The starting design is a 92-residue helical minibinder that lays its second and third helices across the β-strands of a KOW domain-containing protein from Heliorestis.

Target sequence: MDKKLPVRKKRVRPKSIVSPLQYRKRARALLGKVVVLQTRFRTFVGCLVEVKKGYVALKVFSRVGRVFITIRIPVRSIRRLIAFPCP

Starting design: NIYLKIMIKMLKILIKKIKKAKKKHPKYKKEFSELEENASDLLGIAEDIAEKEEKGEAYPEELSPEFLMMLMMFVLGYKMEYLMILEKIKNQ

Co-folded model of the target and the binder:
């Protein structure tokens, strides 16, 4: 179903898109990989260690404590999630 | 921040090359499209951080040398992936 356009020919640009369900499938494929995860406010780099229905968990290095910590990021807050390129 | 500017320039150049290669080699359209998407997302991330820095709104960790070097590793990795696809084309 084309949301519009008759119009035209249009191609539908995914509007970032991604339903939570589809996004969860994409994130599960990246489990265990180093990722860049952008939210509206901040970008993180770390290992994706958990994917749940409402959040993902990312293991990041904390410079303050000089230790790795796990943070939970709500799926709804994620704008972009990309994995470290593998040859 | 000079690292962000370098990354943005490198990504813009890389994305242009990917788009040209994708048109020139339709058989590899899927591989180039996936690479283009990842490189474009990373470009958007770098541009967003640079914009926040200009406004004084960037999170300090996003400007640290370690963080920015990790992003550069992603940029270089995507450039290497591009070159590997080209090598496959040359060897077929």
């Amino acid at each position: 179903m084309d949301k519009k356009l008759p119009v035209r020919k249009k191609r539908v640009r995914p509007k970032s898109i991604v339903s939570p369900l589809q996004y969860r499938k994409r994130a599960r494929a990246l489990l265990g990989k180093v990722v860049v995860l952008q939210t509206r406010f901040r970008t993180f780099v770390g290992c994706l260690v958990e994917v749940k229905k409402g959040y993902v968990a990312l293991k990041v290095f904390s410079r303050v404590g000089r230790v790795f910590i796990t943070i939970r990021i709500p799926v709804r807050s994620i704008r972009r999630l990309i994995a470290f390129p593998c040859p | 921040n000079i690292y962000l500017k370098i990354m943005i320039k490198m990504l813009k150049i890389l994305i242009k090359k990917i788009k040209k290669a994708k048109k020139k080699h339709p058989k590899y359209k899927k591989e180039f499209s996936e690479l283009e998407e990842n490189a474009s997302d990373l470009l958007g991330i770098a541009e967003d951080i640079a914009e926040k820095e200009e406004k004084g709104e960037a999170y300090p960790e996003e400007l640290s040398p370690e963080f920015l070097m990790m992003l550069m590793m992603f940029v270089l990795g995507y450039k290497m992936e591009y070159l590997m696809i080209l090598e496959k084309i040359k060897n077929q």

The binder's second helix meets target Gln38, Arg80 and Ile82. Its third helix covers a largely hydrophobic surface running from target Val45 and Val36 to the loop that ends at Pro87, while the connecting loop lies by target Arg42 and Arg63. These complexes are computational models, and every binding outcome drawn from them is a prediction, not a measurement. Each variant is compared with the parent sequence, the best design up to that point, and all substitutions are in the binder.

The first variant changes aspartate 41 to tyrosine. In the second helix, this aspartate rests against target Arg80 and Ile82 and forms a salt bridge with the arginine. The variant underperforms badly in silico, and no reliable binding mode emerges. A bulky, neutral ring probably fits poorly where a small acid paired with a positive charge.

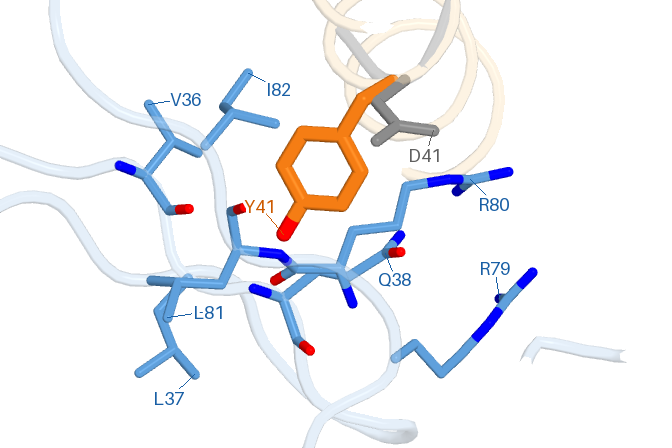
Aspartate 41 to tyrosine, overlaid on the parent's pose near target Arg80 and Ile82, with the old side chain gray, the new one orange and target residues blue. Here and below, any dashes link polar atoms that lie close in one sampled model; the text follows the consensus of the predictions, so the two can differ.

Phenylalanine 74 to tyrosine alters a third-helix residue seated among target Val34, Val35, Val36, Ala83, Phe84 and Pro85. The substitution is expected to hurt. Tyr74 keeps much of the packing and hydrogen-bonds to the backbone of target Val34 and Phe84, but binder Ile45 loses target Val36. The new bonds may not repay the cost of burying a hydroxyl in a nonpolar site.

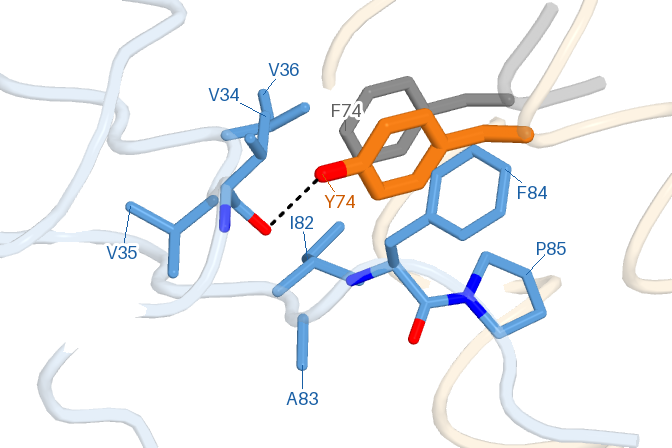
Phenylalanine 74 to tyrosine among target Val34, Val36, Phe84 and Pro85.

Another variant combines phenylalanine 74 to tyrosine with asparagine 38 to methionine, phenylalanine 67 to isoleucine and methionine 73 to arginine. Binder Phe67 covers target Thr43, Phe44 and Val45, while binder Asn38 and Met73 only graze target Ile82 and Phe84, respectively. The set is expected to hurt severely, and its placement is uncertain. Tyr74 was already unfavorable, and removing the ring at 67 may compound the damage.

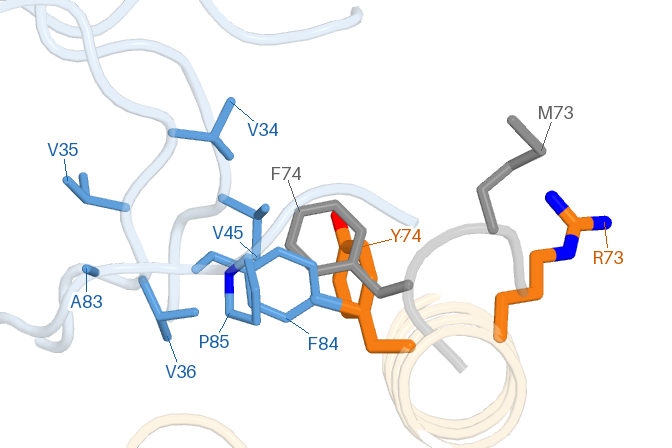
Phenylalanine 74 to tyrosine and methionine 73 to arginine near target Val36 and Phe84.

The next brings together leucine 42 to isoleucine, isoleucine 45 to serine, tyrosine 59 to glutamine and phenylalanine 74 to tryptophan. Besides the Phe74 site, this involves binder Leu42 against target Ile82, binder Tyr59 against target Arg42, and binder Ile45 against target Val36, Gln38, Thr43 and Arg80. It underperforms by a wide margin, with no dependable pose. Serine may leave a gap and tryptophan may crowd its site, though their effects cannot be separated.

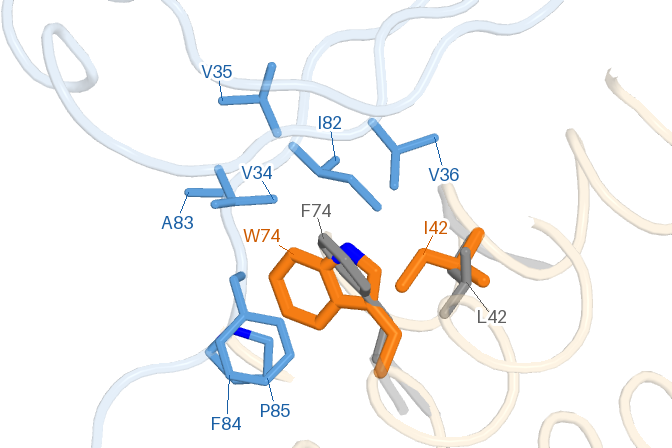
Phenylalanine 74 to tryptophan and leucine 42 to isoleucine, overlaid on the parent's pose near target Val36, Ile82 and Phe84.

Leucine 42 to isoleucine is then made alone, at the contact with target Ile82. In silico, it matches the parent sequence. The isomer keeps that contact, while binder Tyr78 gains target Ile82 and binder Ile45 loses target Val36. Either aliphatic shape seems acceptable, suggesting that the preceding loss arose mainly from the other substitutions.

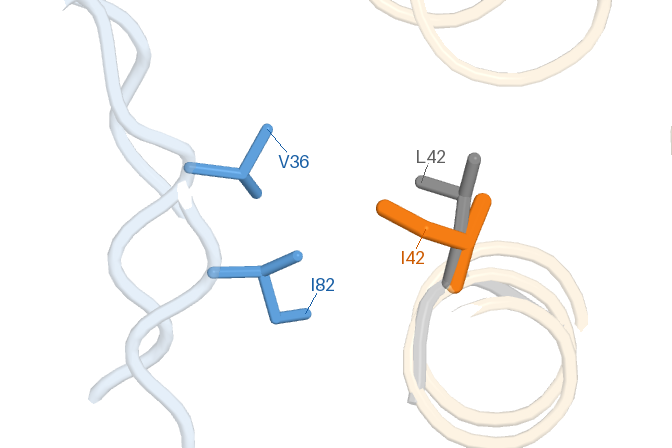
Leucine 42 to isoleucine beside target Val36 and Ile82.

Isoleucine 45 to tryptophan enlarges the residue lying between target Val36, Gln38, Thr43 and Arg80. This variant underperforms. The binder adopts a different pose, with Trp45 against target Phe61, Arg66 and Phe68, so the indole is probably too large for the original site.

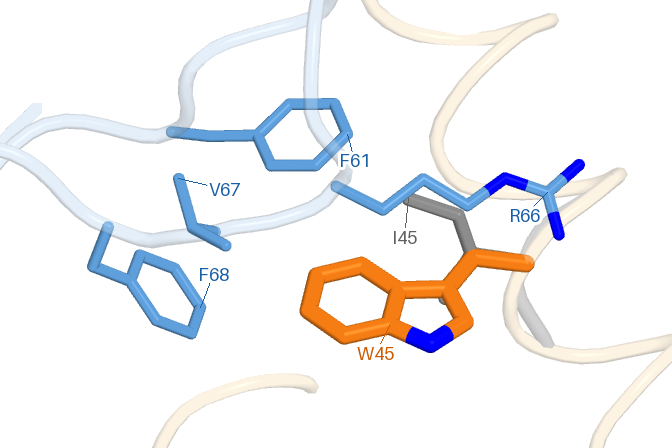
Isoleucine 45 to tryptophan near target Phe61, Arg66 and Phe68, with the parent overlaid on the variant's pose.

Phenylalanine 74 to leucine places an aliphatic side chain where the ring meets target Val34 to Val36 and Ala83 to Pro85. It is expected to hurt greatly, and the binder cannot be positioned with confidence. Hydrophobicity alone appears insufficient, as leucine lacks the reach and flat face of the ring.

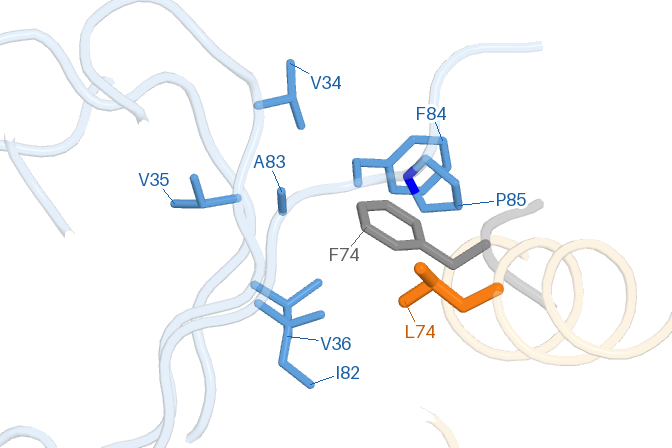
Phenylalanine 74 to leucine among target Val34, Val36, Ala83 and Phe84.

One turn back along the third helix, leucine 71 to arginine replaces a contact with target Val36. The variant underperforms in silico and yields no trustworthy pose. A positive charge is plausibly unwelcome against a valine, particularly on a target already rich in basic residues.

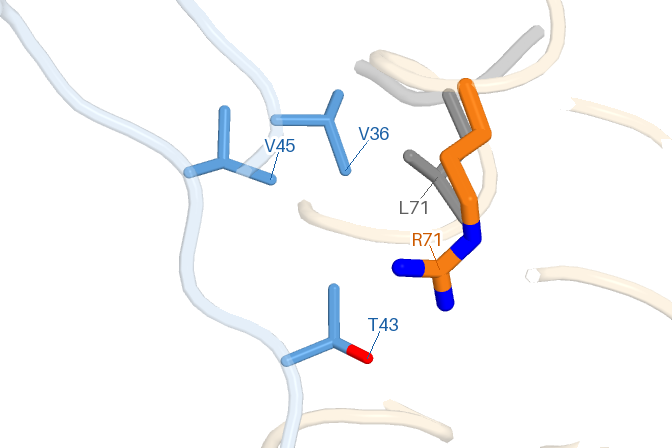
Leucine 71 to arginine near target Val36, Thr43 and Val45.

Alanine 46 to leucine concerns a second-helix position with no consistent target contact. This variant outperforms the parent sequence in silico and takes its place. Leu46 also stays clear of the target, so the contacts do not explain the gain; better packing within the binder is one possibility.

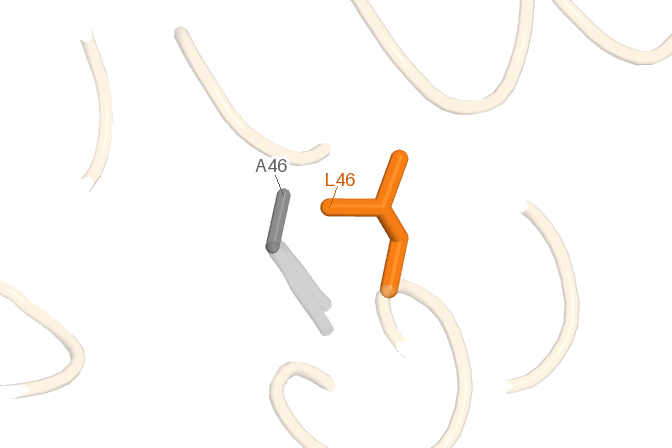
Alanine 46 to leucine, with no target residue close enough to show.

Glutamate 87 to isoleucine, late in the third helix, likewise changes a residue without a lasting target contact. It is expected to help and is carried forward alongside Leu46. The isoleucine makes no persistent contact either, and the interface offers no explanation.

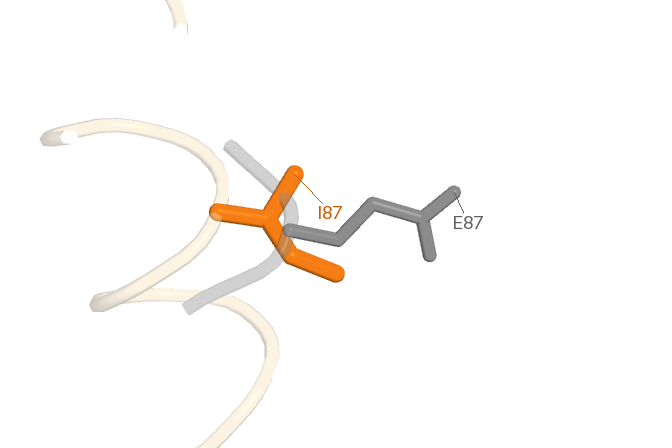
Glutamate 87 to isoleucine, with no target residue near enough to draw.

The following variant changes aspartate 48 to tyrosine, isoleucine 49 to leucine, lysine 52 to proline and phenylalanine 74 to lysine. Binder Asp48 hydrogen-bonds to target Gln38 and pairs with target Arg79 and Arg80. Binder Ile49 brushes target Thr43, Lys52 bonds to the backbone of target Phe41, and Phe74 occupies its hydrophobic site. The combination underperforms drastically, leaving the pose unresolved. Burying lysine, losing an acid and putting proline in a helix could each contribute.

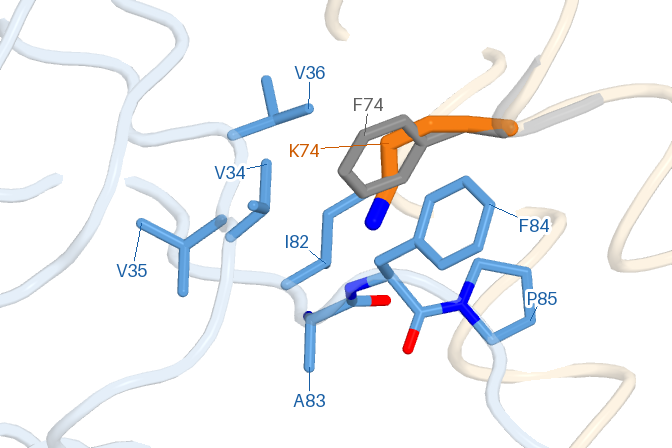
Phenylalanine 74 to lysine, overlaid on the parent's pose among target Val34, Val36 and Phe84.

Glycine 44 to glutamate adds a side chain where the second helix only skims target Arg80. It is expected neither to help nor to hurt, and is not retained. Glu44 lies against the arginine and forms a salt bridge, and binder Glu66 gains target Phe61. With binder Asp41 already serving Arg80, another acid may be redundant.

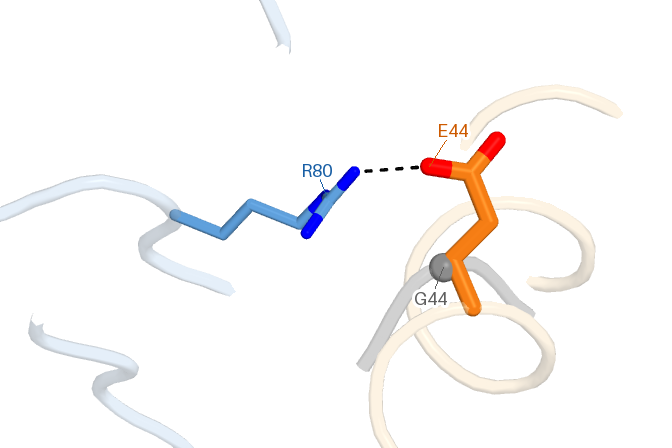
Glycine 44 to glutamate beside target Arg80.

Glutamate 81 to tyrosine modifies a third-helix residue in marginal contact with target Pro85 and Cys86. The variant performs on a par with the parent sequence, which stands. The ring settles against Pro85, but extra packing at this edge apparently adds little.

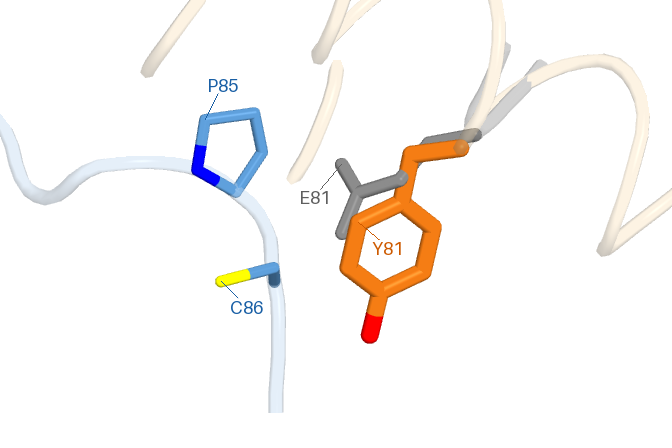
Glutamate 81 to tyrosine beside target Pro85 and Cys86.

In the connecting loop, glutamate 62 to asparagine replaces a residue that leans on target Arg42 and hydrogen-bonds to the backbone of target Thr43. Performance in silico is essentially unchanged, and the glutamate stays. Asn62 preserves the backbone bond while nearby contacts rearrange: binder Tyr59 bonds to target Arg42, and binder Asp48 loses its salt bridge with target Arg80. The charge at 62 thus seems dispensable.

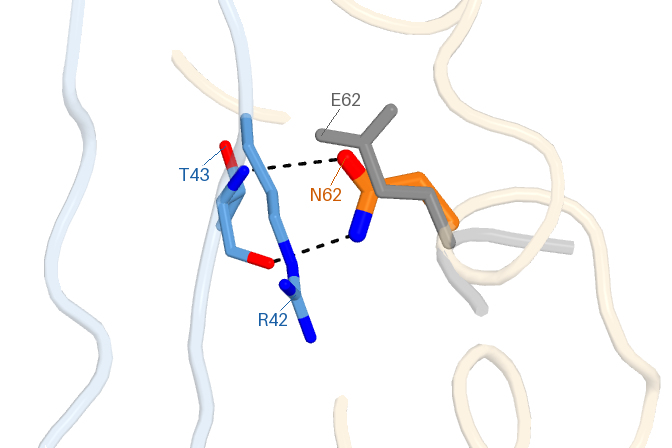
Glutamate 62 to asparagine beside target Arg42 and Thr43.

A further variant makes four substitutions: tyrosine 3 to aspartate, leucine 35 to asparagine, lysine 52 to arginine and glutamate 81 to arginine. The first two positions have no regular target contact; binder Lys52 bonds to the backbone of target Phe41, and Glu81 skirts target Pro85 and Cys86. The variant outperforms the parent sequence, and all four are kept. Arg81 lies on target Pro85 and hydrogen-bonds to the backbone of Cys86, while Asp3 and Asn35 remain off the interface. Arg52 gives up the Phe41 bond, and other contacts lapse, including binder Asp48 with target Arg80 and binder Phe74 with target Pro85. The new backbone bond may help, but no single substitution can be credited.

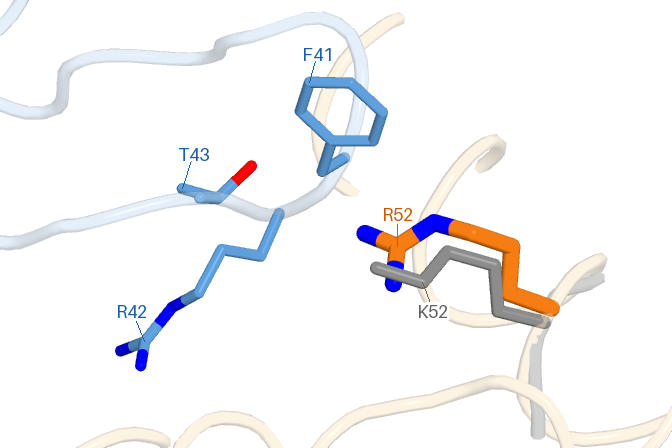
Lysine 52 to arginine near target Phe41, Arg42 and Thr43.

Along the third helix, glutamate 66 to methionine is combined with glycine 77 to glutamine, tyrosine 78 to leucine and arginine 81 to glycine. Binder Glu66 pairs with target Arg63, and Gly77 just reaches target Pro85. Binder Tyr78 and Arg81 both rest on that proline and bond to the backbone of target Ala83 and Cys86, respectively. Together the changes are expected to hurt substantially. Met66 finds target Phe61 and Gln77 finds target Phe84, but Leu78 and Gly81 disengage. The new packing probably cannot replace the lost salt bridge and backbone bonds.

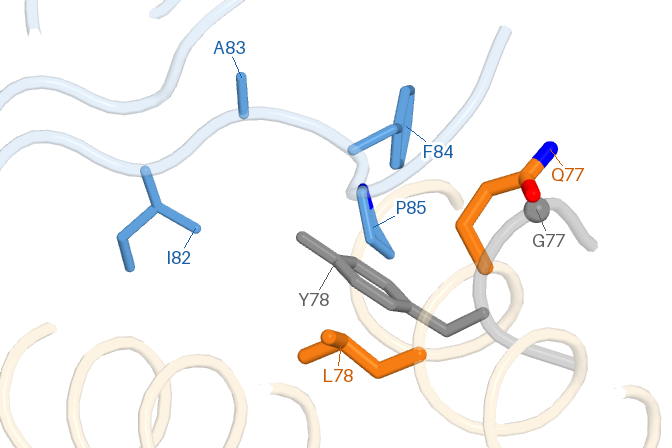
Tyrosine 78 to leucine and glycine 77 to glutamine near target Ala83, Phe84 and Pro85.

Leucine 71 to valine shortens the side chain facing target Val36. It underperforms in silico. Val71 no longer holds that contact, although binder Glu61 regains target Arg42 and binder Phe74 regains target Pro85. Taken with the arginine variant, this suggests that the position needs both nonpolar character and sufficient length.

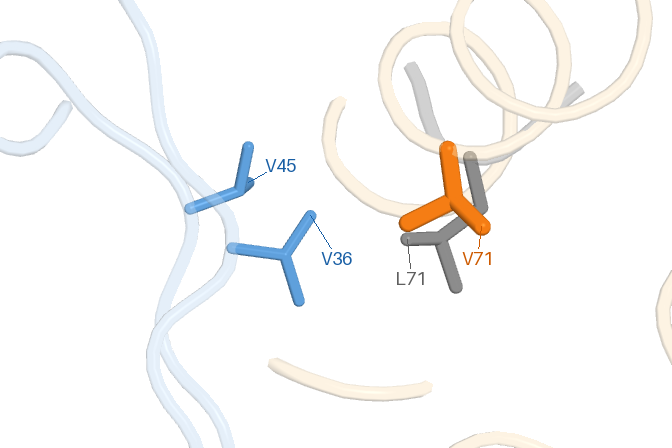
Leucine 71 to valine near target Val36 and Val45.

Isoleucine 45 to lysine is paired with methionine 70 to tryptophan, tyrosine 78 to tryptophan and methionine 84 to phenylalanine. In the parent sequence, these residues contact target Val36 and its neighbors, Val45, Ala83 with Pro85, and Pro87, respectively. The variant is expected to hurt heavily, and no credible pose is found. Lysine near target Arg80 could be repelled, and the larger rings could crowd the surface, but their shares are unknown.

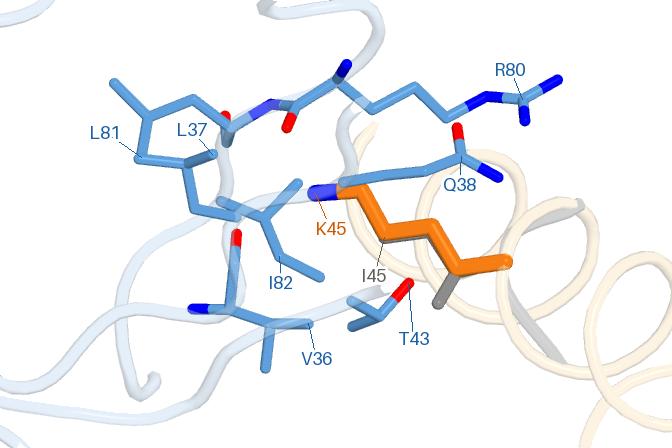
Isoleucine 45 to lysine, overlaid on the parent's pose near target Val36, Gln38 and Arg80.

The best design therefore carries Asp3, Asn35, Leu46, Arg52, Arg81 and Ile87. It far outperforms the starting design in silico and has a confidently modeled interface, although only Arg81 among its new residues makes firm contact with the target.

Final design: NIDLKIMIKMLKILIKKIKKAKKKHPKYKKEFSENEENASDLLGILEDIAEREEKGEAYPEELSPEFLMMLMMFVLGYKMRYLMILIKIKNQ

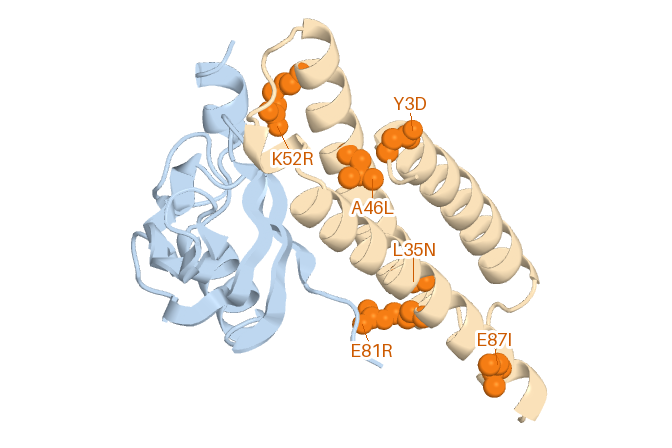
The whole final complex, with the target pale blue, the binder pale orange and side chains that differ from the start as orange spheres.

For this target, the predictions favor a closely fitted hydrophobic center: phenylalanine at binder position 74 between target Val34 and Phe84, leucine at 71 and isoleucine at 45 against target Val36, and leucine or isoleucine at 42 against target Ile82. Binder Phe67, Met70 and Met84 extend this surface, though they were only changed in combination.

Around that center, the models favor an acid at binder position 41 for target Arg80. The best design also keeps Glu61 and Glu66 for target Arg42 and Arg63, and uses the residues at 62, 78 and 81 to hydrogen-bond to the target backbone. The predictions argue against bulk at 41 or 45, shortening or charging 71, and replacing Phe74 even with tyrosine or leucine. Extra peripheral contacts are not necessarily expected to improve binding, whereas positions away from the interface, such as 46 and 87, can matter.